Editing a nanobody against a YciI family protein

The target is a YciI family protein from Kordiimonas sp.: MRVMILIKADKNTEAGVPPTEQLLTDMMRFNEELVNAGVMQTGDGLTPTSQGARVHFTTEGRTVETGPFPELGQLICGFWLWKVDSLEDAISWVKKCPMPLDDRAELEIRPLYEIEDLGEAATPELVEKNDELRRRTQSAA

The starting nanobody, numbered sequentially along its chain: EVQLVESGGGLVQTGDSLRLSCAASGSISGYAAMAWFRQAPGKQRELVARVMNSGSAEYADFAKVRFTISRDTAKQTVYLQMSSLRPEDTAVYYCAVLGMFRVYWGQGTQVTVSS

A model of the two together, with the target as the first chain:
Amino acid sequence: MRVMILIKADKNTEAGVPPTEQLLTDMMRFNEELVNAGVMQTGDGLTPTSQGARVHFTTEGRTVETGPFPELGQLICGFWLWKVDSLEDAISWVKKCPMPLDDRAELEIRPLYEIEDLGEAATPELVEKNDELRRRTQSAA
Amino acid sequence: EVQLVESGGGLVQTGDSLRLSCAASGSISGYAAMAWFRQAPGKQRELVARVMNSGSAEYADFAKVRFTISRDTAKQTVYLQMSSLRPEDTAVYYCAVLGMFRVYWGQGTQVTVSS
């Protein structure tokens, strides 16, 4: 199964404070374990929300809100995409992450939908279109 | 975007030496290390060596004696000097840039060691 791991921001990441050399070393070693286990698919860090924007969609139009955003405990500073056998497998890996040395650190685990999981909306035609689009996106490698 | 280009692979004989080279395009100033991994046929990709931004190096046990990693920070280039090569060192060697949340990969360079 594929899961997204959402790494929550704190005040340091939102202020653009670089990680310590120790944290970088520990996270790099963890990423190597994920690679060696075949779990790592992709991932990246996100810049502070001061460099970002939100687009609000309403019946009256589309408006832009530029950062920074105030919802500190809800903001994301990084992500992974993992391939794991189960949610329990993903939880076991997340527990090994060195990131939560603070009392308030949080990683959220979200299984990805496959188009076949969408029930009646997943018509044979929609499944074929989705497979075509995935092939085109992956071939751009 | 970071792109990695490896070079220096090839066919060599047991006991020979090779020097692998990898240049990064784009900024890597926010990443922790550059590294070499290898993947033999039918095996998982494994760390060979890494060099940190601080200049310190770490090696897998099989590489500690025979391989040396080094880095040219100005050129954003990492090197792997391999000596006393053995048939079991036959693999695709991948350059990597190691970050907080991601590993960037090169396309790999083949090293084949004949007996």

All structures and binding outcomes here were computed with a model, and none was measured.

The first mutant, M100->L + V103->I, left computed binding about the same. In the binder's CDR3, M100 had touched the target's P19, L23, L24 and M27. The shorter leucine kept only L24 and M27, along with a backbone hydrogen bond to the target's N31, while I103 settled against N31. The two effects may have been small or may have cancelled. The starting design remained the current lead.

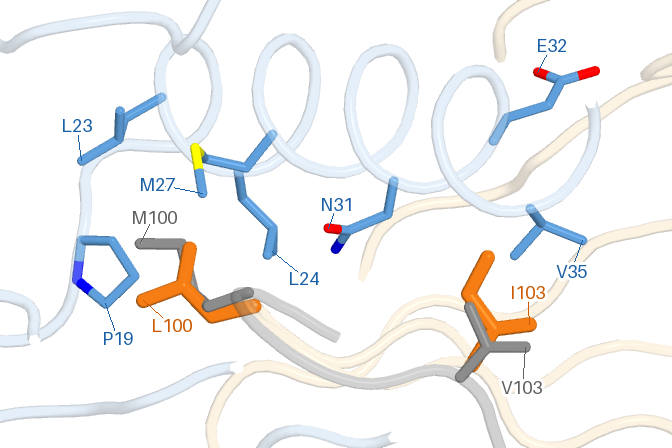
M100->L + V103->I near target L24, M27 and N31, with old side chains gray, new ones orange and target residues blue. These views use one predicted model apiece and draw its polar contacts as dashes; the description keeps to bonds found in a majority of the models.

With F101->T, also in CDR3, computed binding went down. The phenylalanine had nestled among the target's I7, M27, D44, G45, G78 and W80, mostly strand residues. The threonine mutant could not be placed reliably, so its contacts are unknown, but a small polar side chain probably cannot fill that largely nonpolar site.

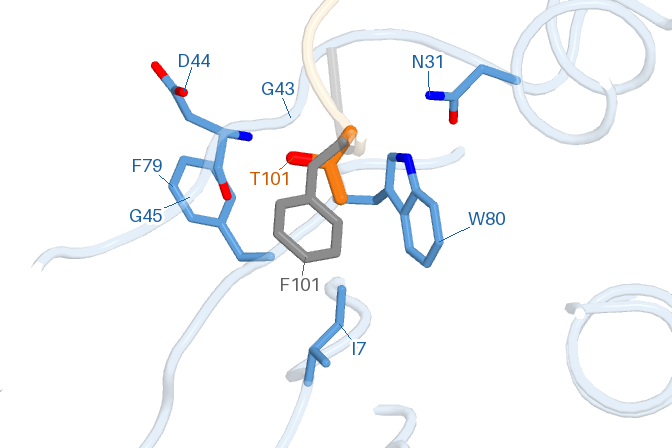
F101->T with target I7, D44, G45 and W80.

R102->T + V103->I made the modelled interaction stronger. In CDR3, R102 had rested against the target's G43, whereas threonine hydrogen-bonded to the G43 backbone and touched D44. Binder position 103 only grazed the target's N31 and V35 with either side chain. A short hydroxyl-bearing residue plausibly suits this strand, though the edits came together and neither can take sole credit. Both were carried into the current lead.

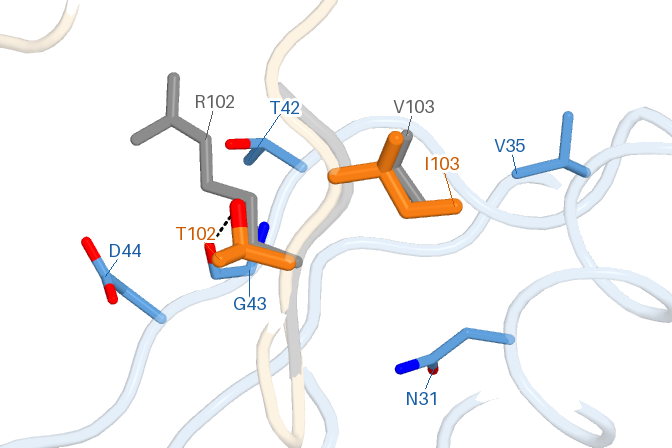
R102->T + V103->I with target N31, V35, G43 and D44.

M100->F was expected to be a weaker binder. The ring touched the same target residues as methionine and kept the backbone bond to N31, so the contacts do not explain the loss. A rigid ring may fit less comfortably than a flexible chain.

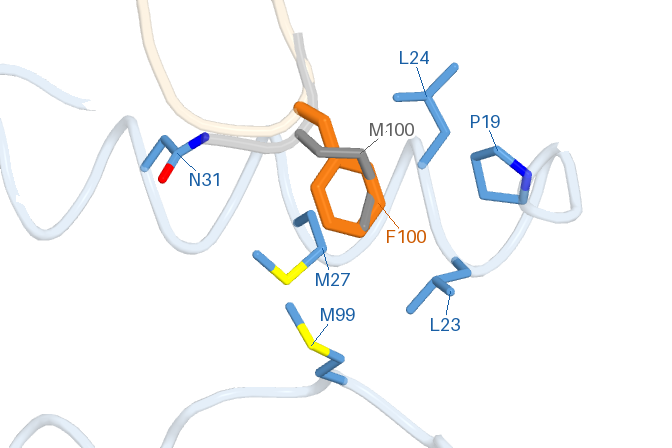
M100->F with target P19, L23, L24 and M27.

Computed binding fell sharply with M52->N in CDR2. Methionine had lain across L24 and M28 on the target's helix, while asparagine reached neither and merely brushed E21. This greasy patch probably needs a nonpolar partner long enough to cover it.

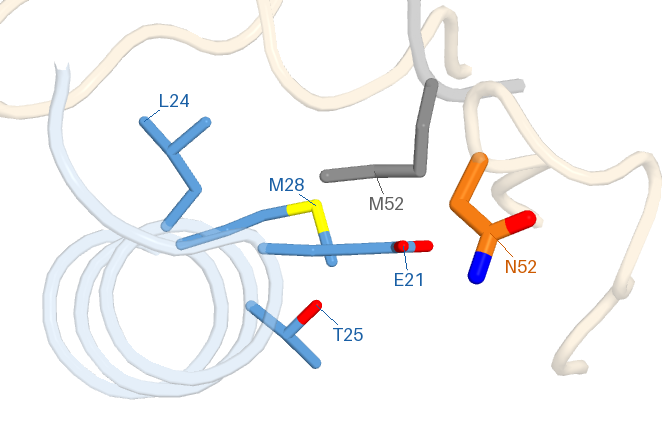
M52->N with target E21, L24 and M28.

M100->I made the modelled interaction much weaker. Isoleucine held on to the target's P19, L23, M27 and N31 but lost L24. That seems a modest change for so large a drop, and branching next to the backbone may also have strained the CDR3 loop.

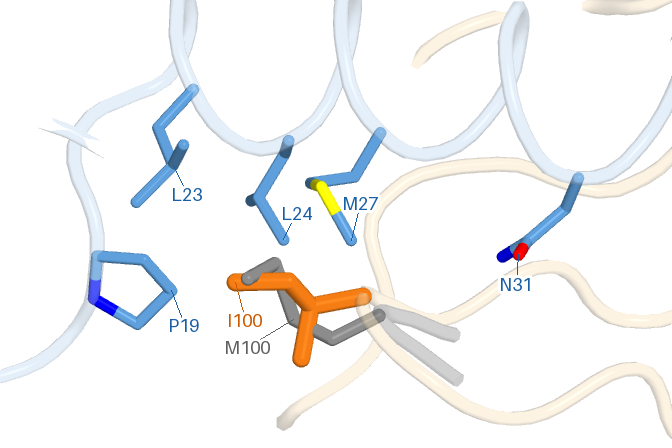
M100->I with target P19, L23, L24 and M27.

For R50->K in CDR2, computed binding went down. Like arginine, lysine formed a salt bridge with the target's E32 while sitting near the like-charged R29. Elsewhere, the binder's S54 lost its hydrogen bond to the target's E21. Charge alone was apparently insufficient, perhaps because arginine's broad, flat tip offers more ways to bond and pack.

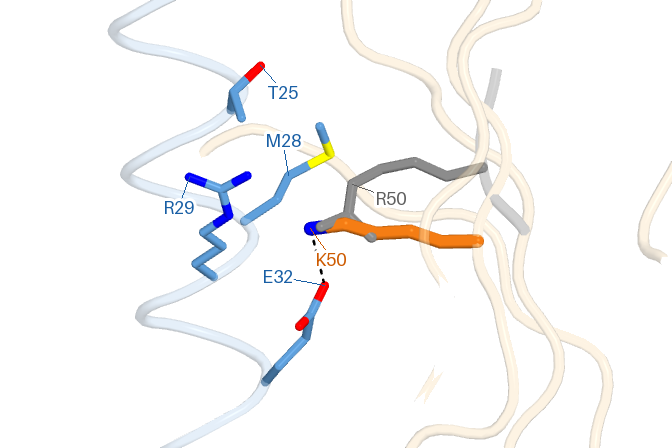
R50->K with target M28, R29 and E32.

S54->F was expected to be a stronger binder. This CDR2 edit traded serine's hydrogen bond to the target's E21 for a ring lying against the same residue. An exposed hydrogen bond competes with water and is often worth little, so covering the glutamate's nonpolar stem may have counted for more. F54 joined the current lead.

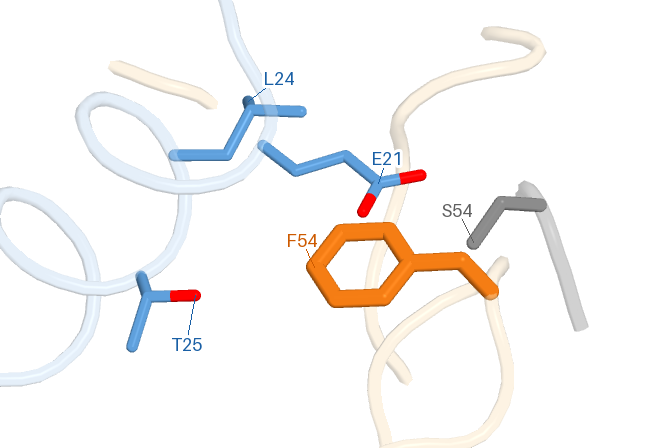
S54->F with target E21, L24 and T25.

The modelled interaction became far weaker with T102->Y. Both side chains touched the target's D44, but distant contacts disappeared: binder Y31 left target L24, and binder E58 no longer pressed against target R29. The bulky ring may have shifted how the whole nanobody sat.

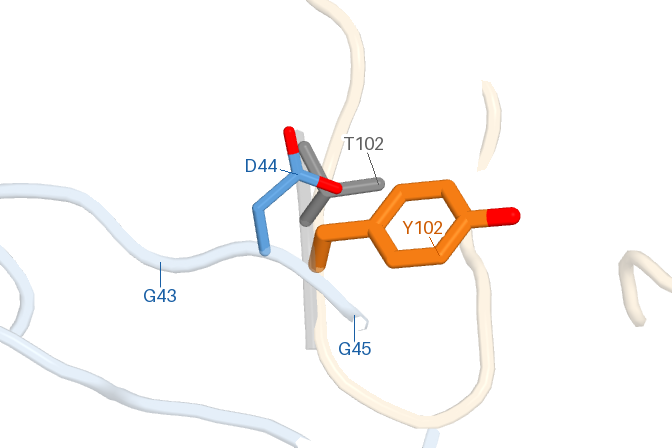
T102->Y with target G43, D44 and G45.

F54->S + M100->L sent computed binding down. Serine recovered its hydrogen bond to the target's E21, leucine again missed the target's P19 and L23, and the binder's Y31 came away from P19 and L24. Giving up the helpful F54 could account for the decline, so leucine's share is uncertain.

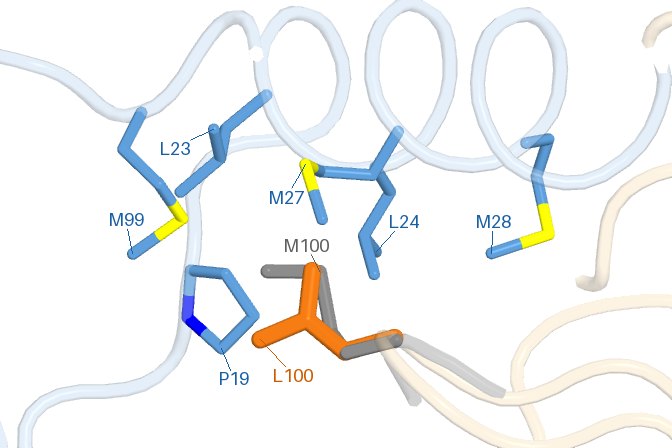
M100->L with target P19, L23, L24 and M27.

F101->Y + T102->R was expected to be a much weaker binder. Tyrosine occupied nearly the same site as phenylalanine, with a backbone hydrogen bond to the target's W80 in place of one to D44, and arginine gained a salt bridge with D44. However, the binder's Y31 and M52 both lost the target's L24. A buried hydroxyl at 101 or renewed bulk at 102 could be responsible, and the pair cannot be separated. A new salt bridge did not guarantee a predicted gain.

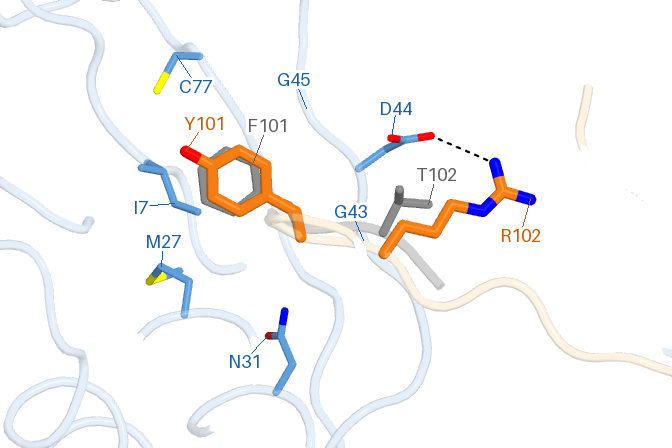
F101->Y + T102->R with target I7, M27, G43 and D44.

Computed binding went up with L98->M in CDR3. Leucine had touched only the target's M28, while methionine also reached E32, one helical turn along. The binder's F54 picked up the target's L24 too, although Y31 and E58 each gave up a contact. The longer, flexible chain probably followed the helix surface better, and M98 was kept in the current lead.

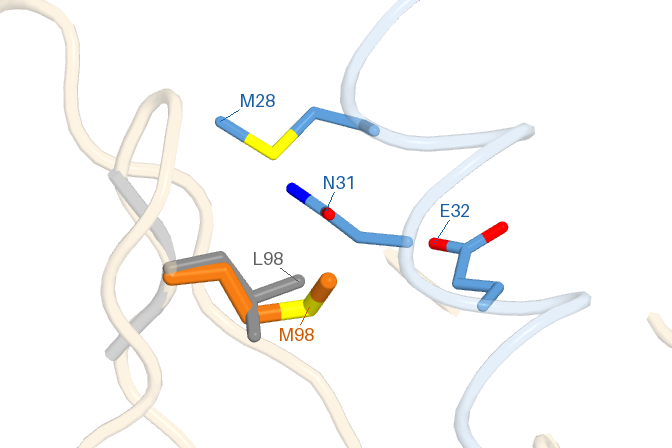
L98->M with target M28, N31 and E32.

G99->T weakened the modelled interaction. This CDR3 glycine had only skimmed the target's M28 and N31, and the threonine mutant made a backbone hydrogen bond to N31. CDR1 was rearranged, however: Y31 lost the target's P18 and L24, and A32 replaced A33 against the target's M28. The loop may need glycine's small size or backbone freedom.

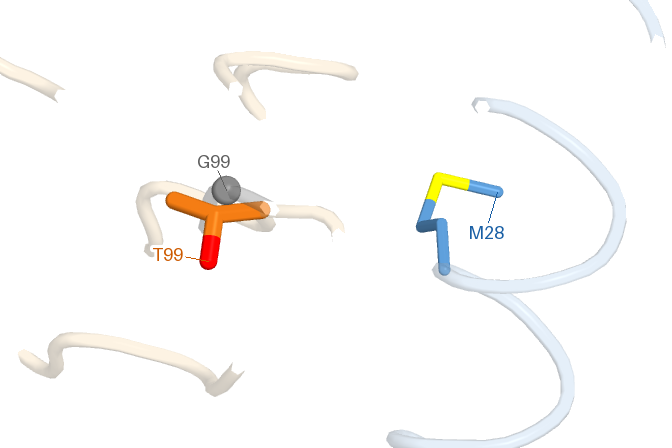
G99->T with target M28.

With Y31->D in CDR1, computed binding dropped. Tyrosine had spanned the target's P18 and L24, but aspartate reached only L24, and new backbone hydrogen bonds from CDR3 did not compensate. Aromatic rings pair well with proline, whereas a short, charged group is a poor match for such a nonpolar surface.

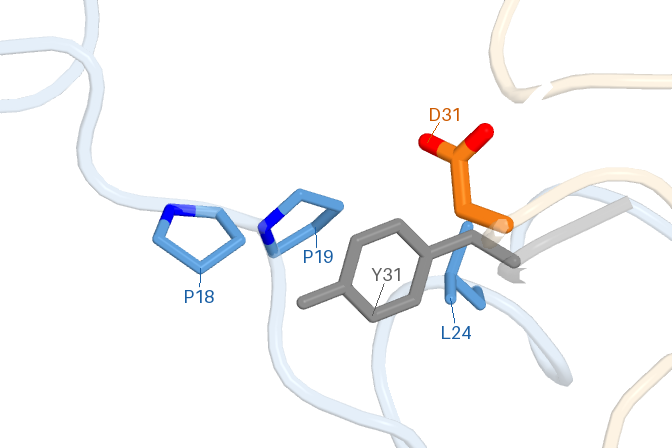
Y31->D with target P18, P19 and L24.

F101->S was expected to bind more weakly. Serine hydrogen-bonded to the backbone of the target's D44 and still touched W80, but lost I7, M27 and G78. As with threonine, the likely problem was a nonpolar site left unfilled.

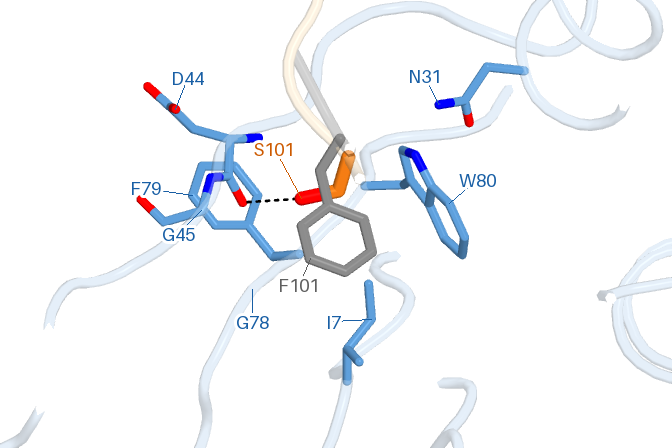
F101->S with target I7, D44, G78 and W80.

R50->K, now made on the current lead carrying F54 and M98, took computed binding far down. The salt bridge to the target's E32 survived, but arginine's close packing against M28 and E32 did not, and the binder's Y31 and M52 lost L24. This supports the idea that arginine supplied shape as well as charge.

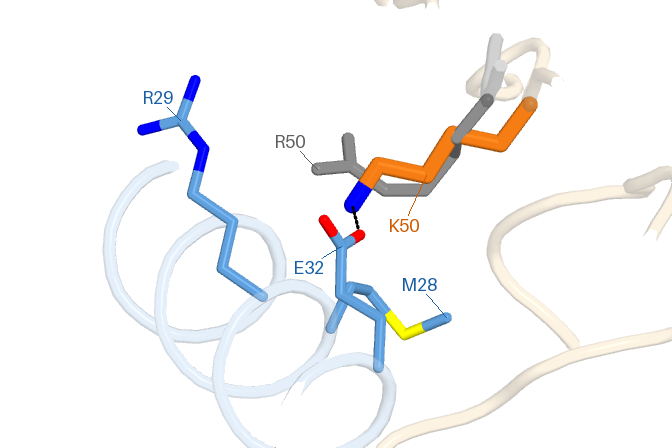
R50->K with target M28, R29 and E32.

E58->S in CDR2 left the modelled interaction essentially unchanged. Glutamate's salt bridge with the target's R29 vanished, and serine found no lasting partner. That ion pair was probably exposed to water and contributed little. The current lead kept E58.

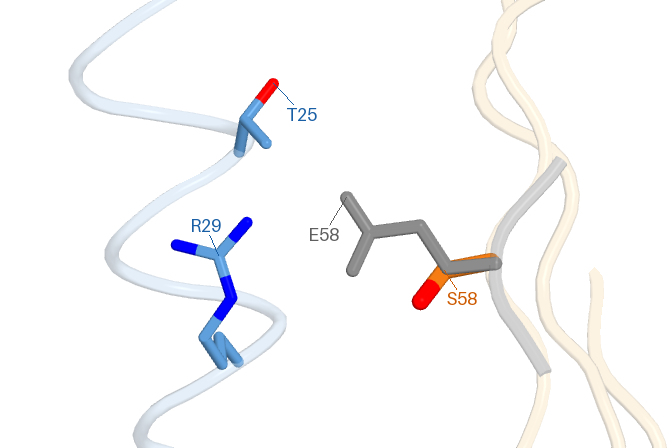
E58->S with target T25 and R29.

M98->N produced a large fall in computed binding. Asparagine stayed against the target's M28 and hydrogen-bonded to its backbone and to N31, but lost E32, while the binder's Y31 and M52 slipped off L24. Since leucine and methionine both fared better, this position probably needs nonpolar bulk more than hydrogen bonds.

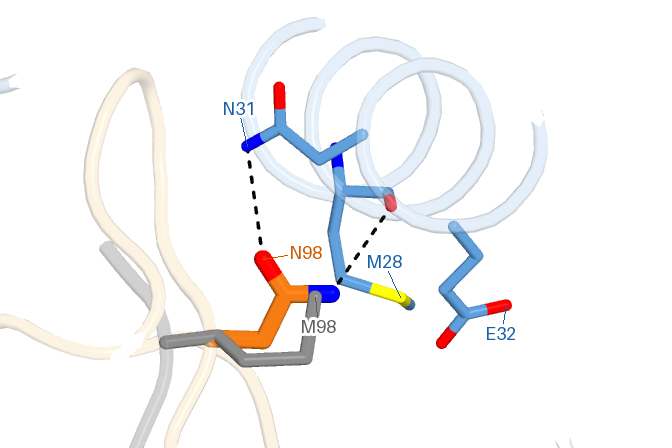
M98->N with target M28, N31 and E32.

The best design overall carried S54->F + L98->M + R102->T + V103->I. It was expected to be a much stronger binder than the starting nanobody, and its interface was predicted with confidence.

Its sequence: EVQLVESGGGLVQTGDSLRLSCAASGSISGYAAMAWFRQAPGKQRELVARVMNFGSAEYADFAKVRFTISRDTAKQTVYLQMSSLRPEDTAVYYCAVMGMFTIYWGQGTQVTVSS

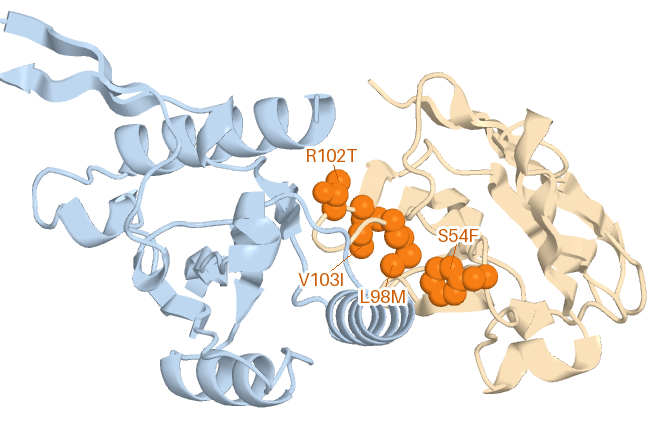
The final complex, with the target pale blue, the binder pale orange and side chains that differ from the start as orange spheres.

Against this target, the predictions favor nonpolar cover for the helix face around L24, M27 and M28. On the binder, that means methionines at 52, 98 and 100, and aromatic rings at 31, beside target P18, and 54, beside target E21. They also favor phenylalanine at 101 for the site lined by target I7, M27 and W80, arginine at 50 against target E32, and glycine at 99. Threonine at 102, next to target D44, was favored in combination with isoleucine at 103, while the binder's E58 appeared dispensable.

The predictions argue against small polar residues at binder positions 31, 52, 98 and 101, isoleucine or phenylalanine at 100, lysine at 50, and a bulky ring at 102. Extra hydrogen bonds or salt bridges did not make up for lost nonpolar contact in the modelled complexes.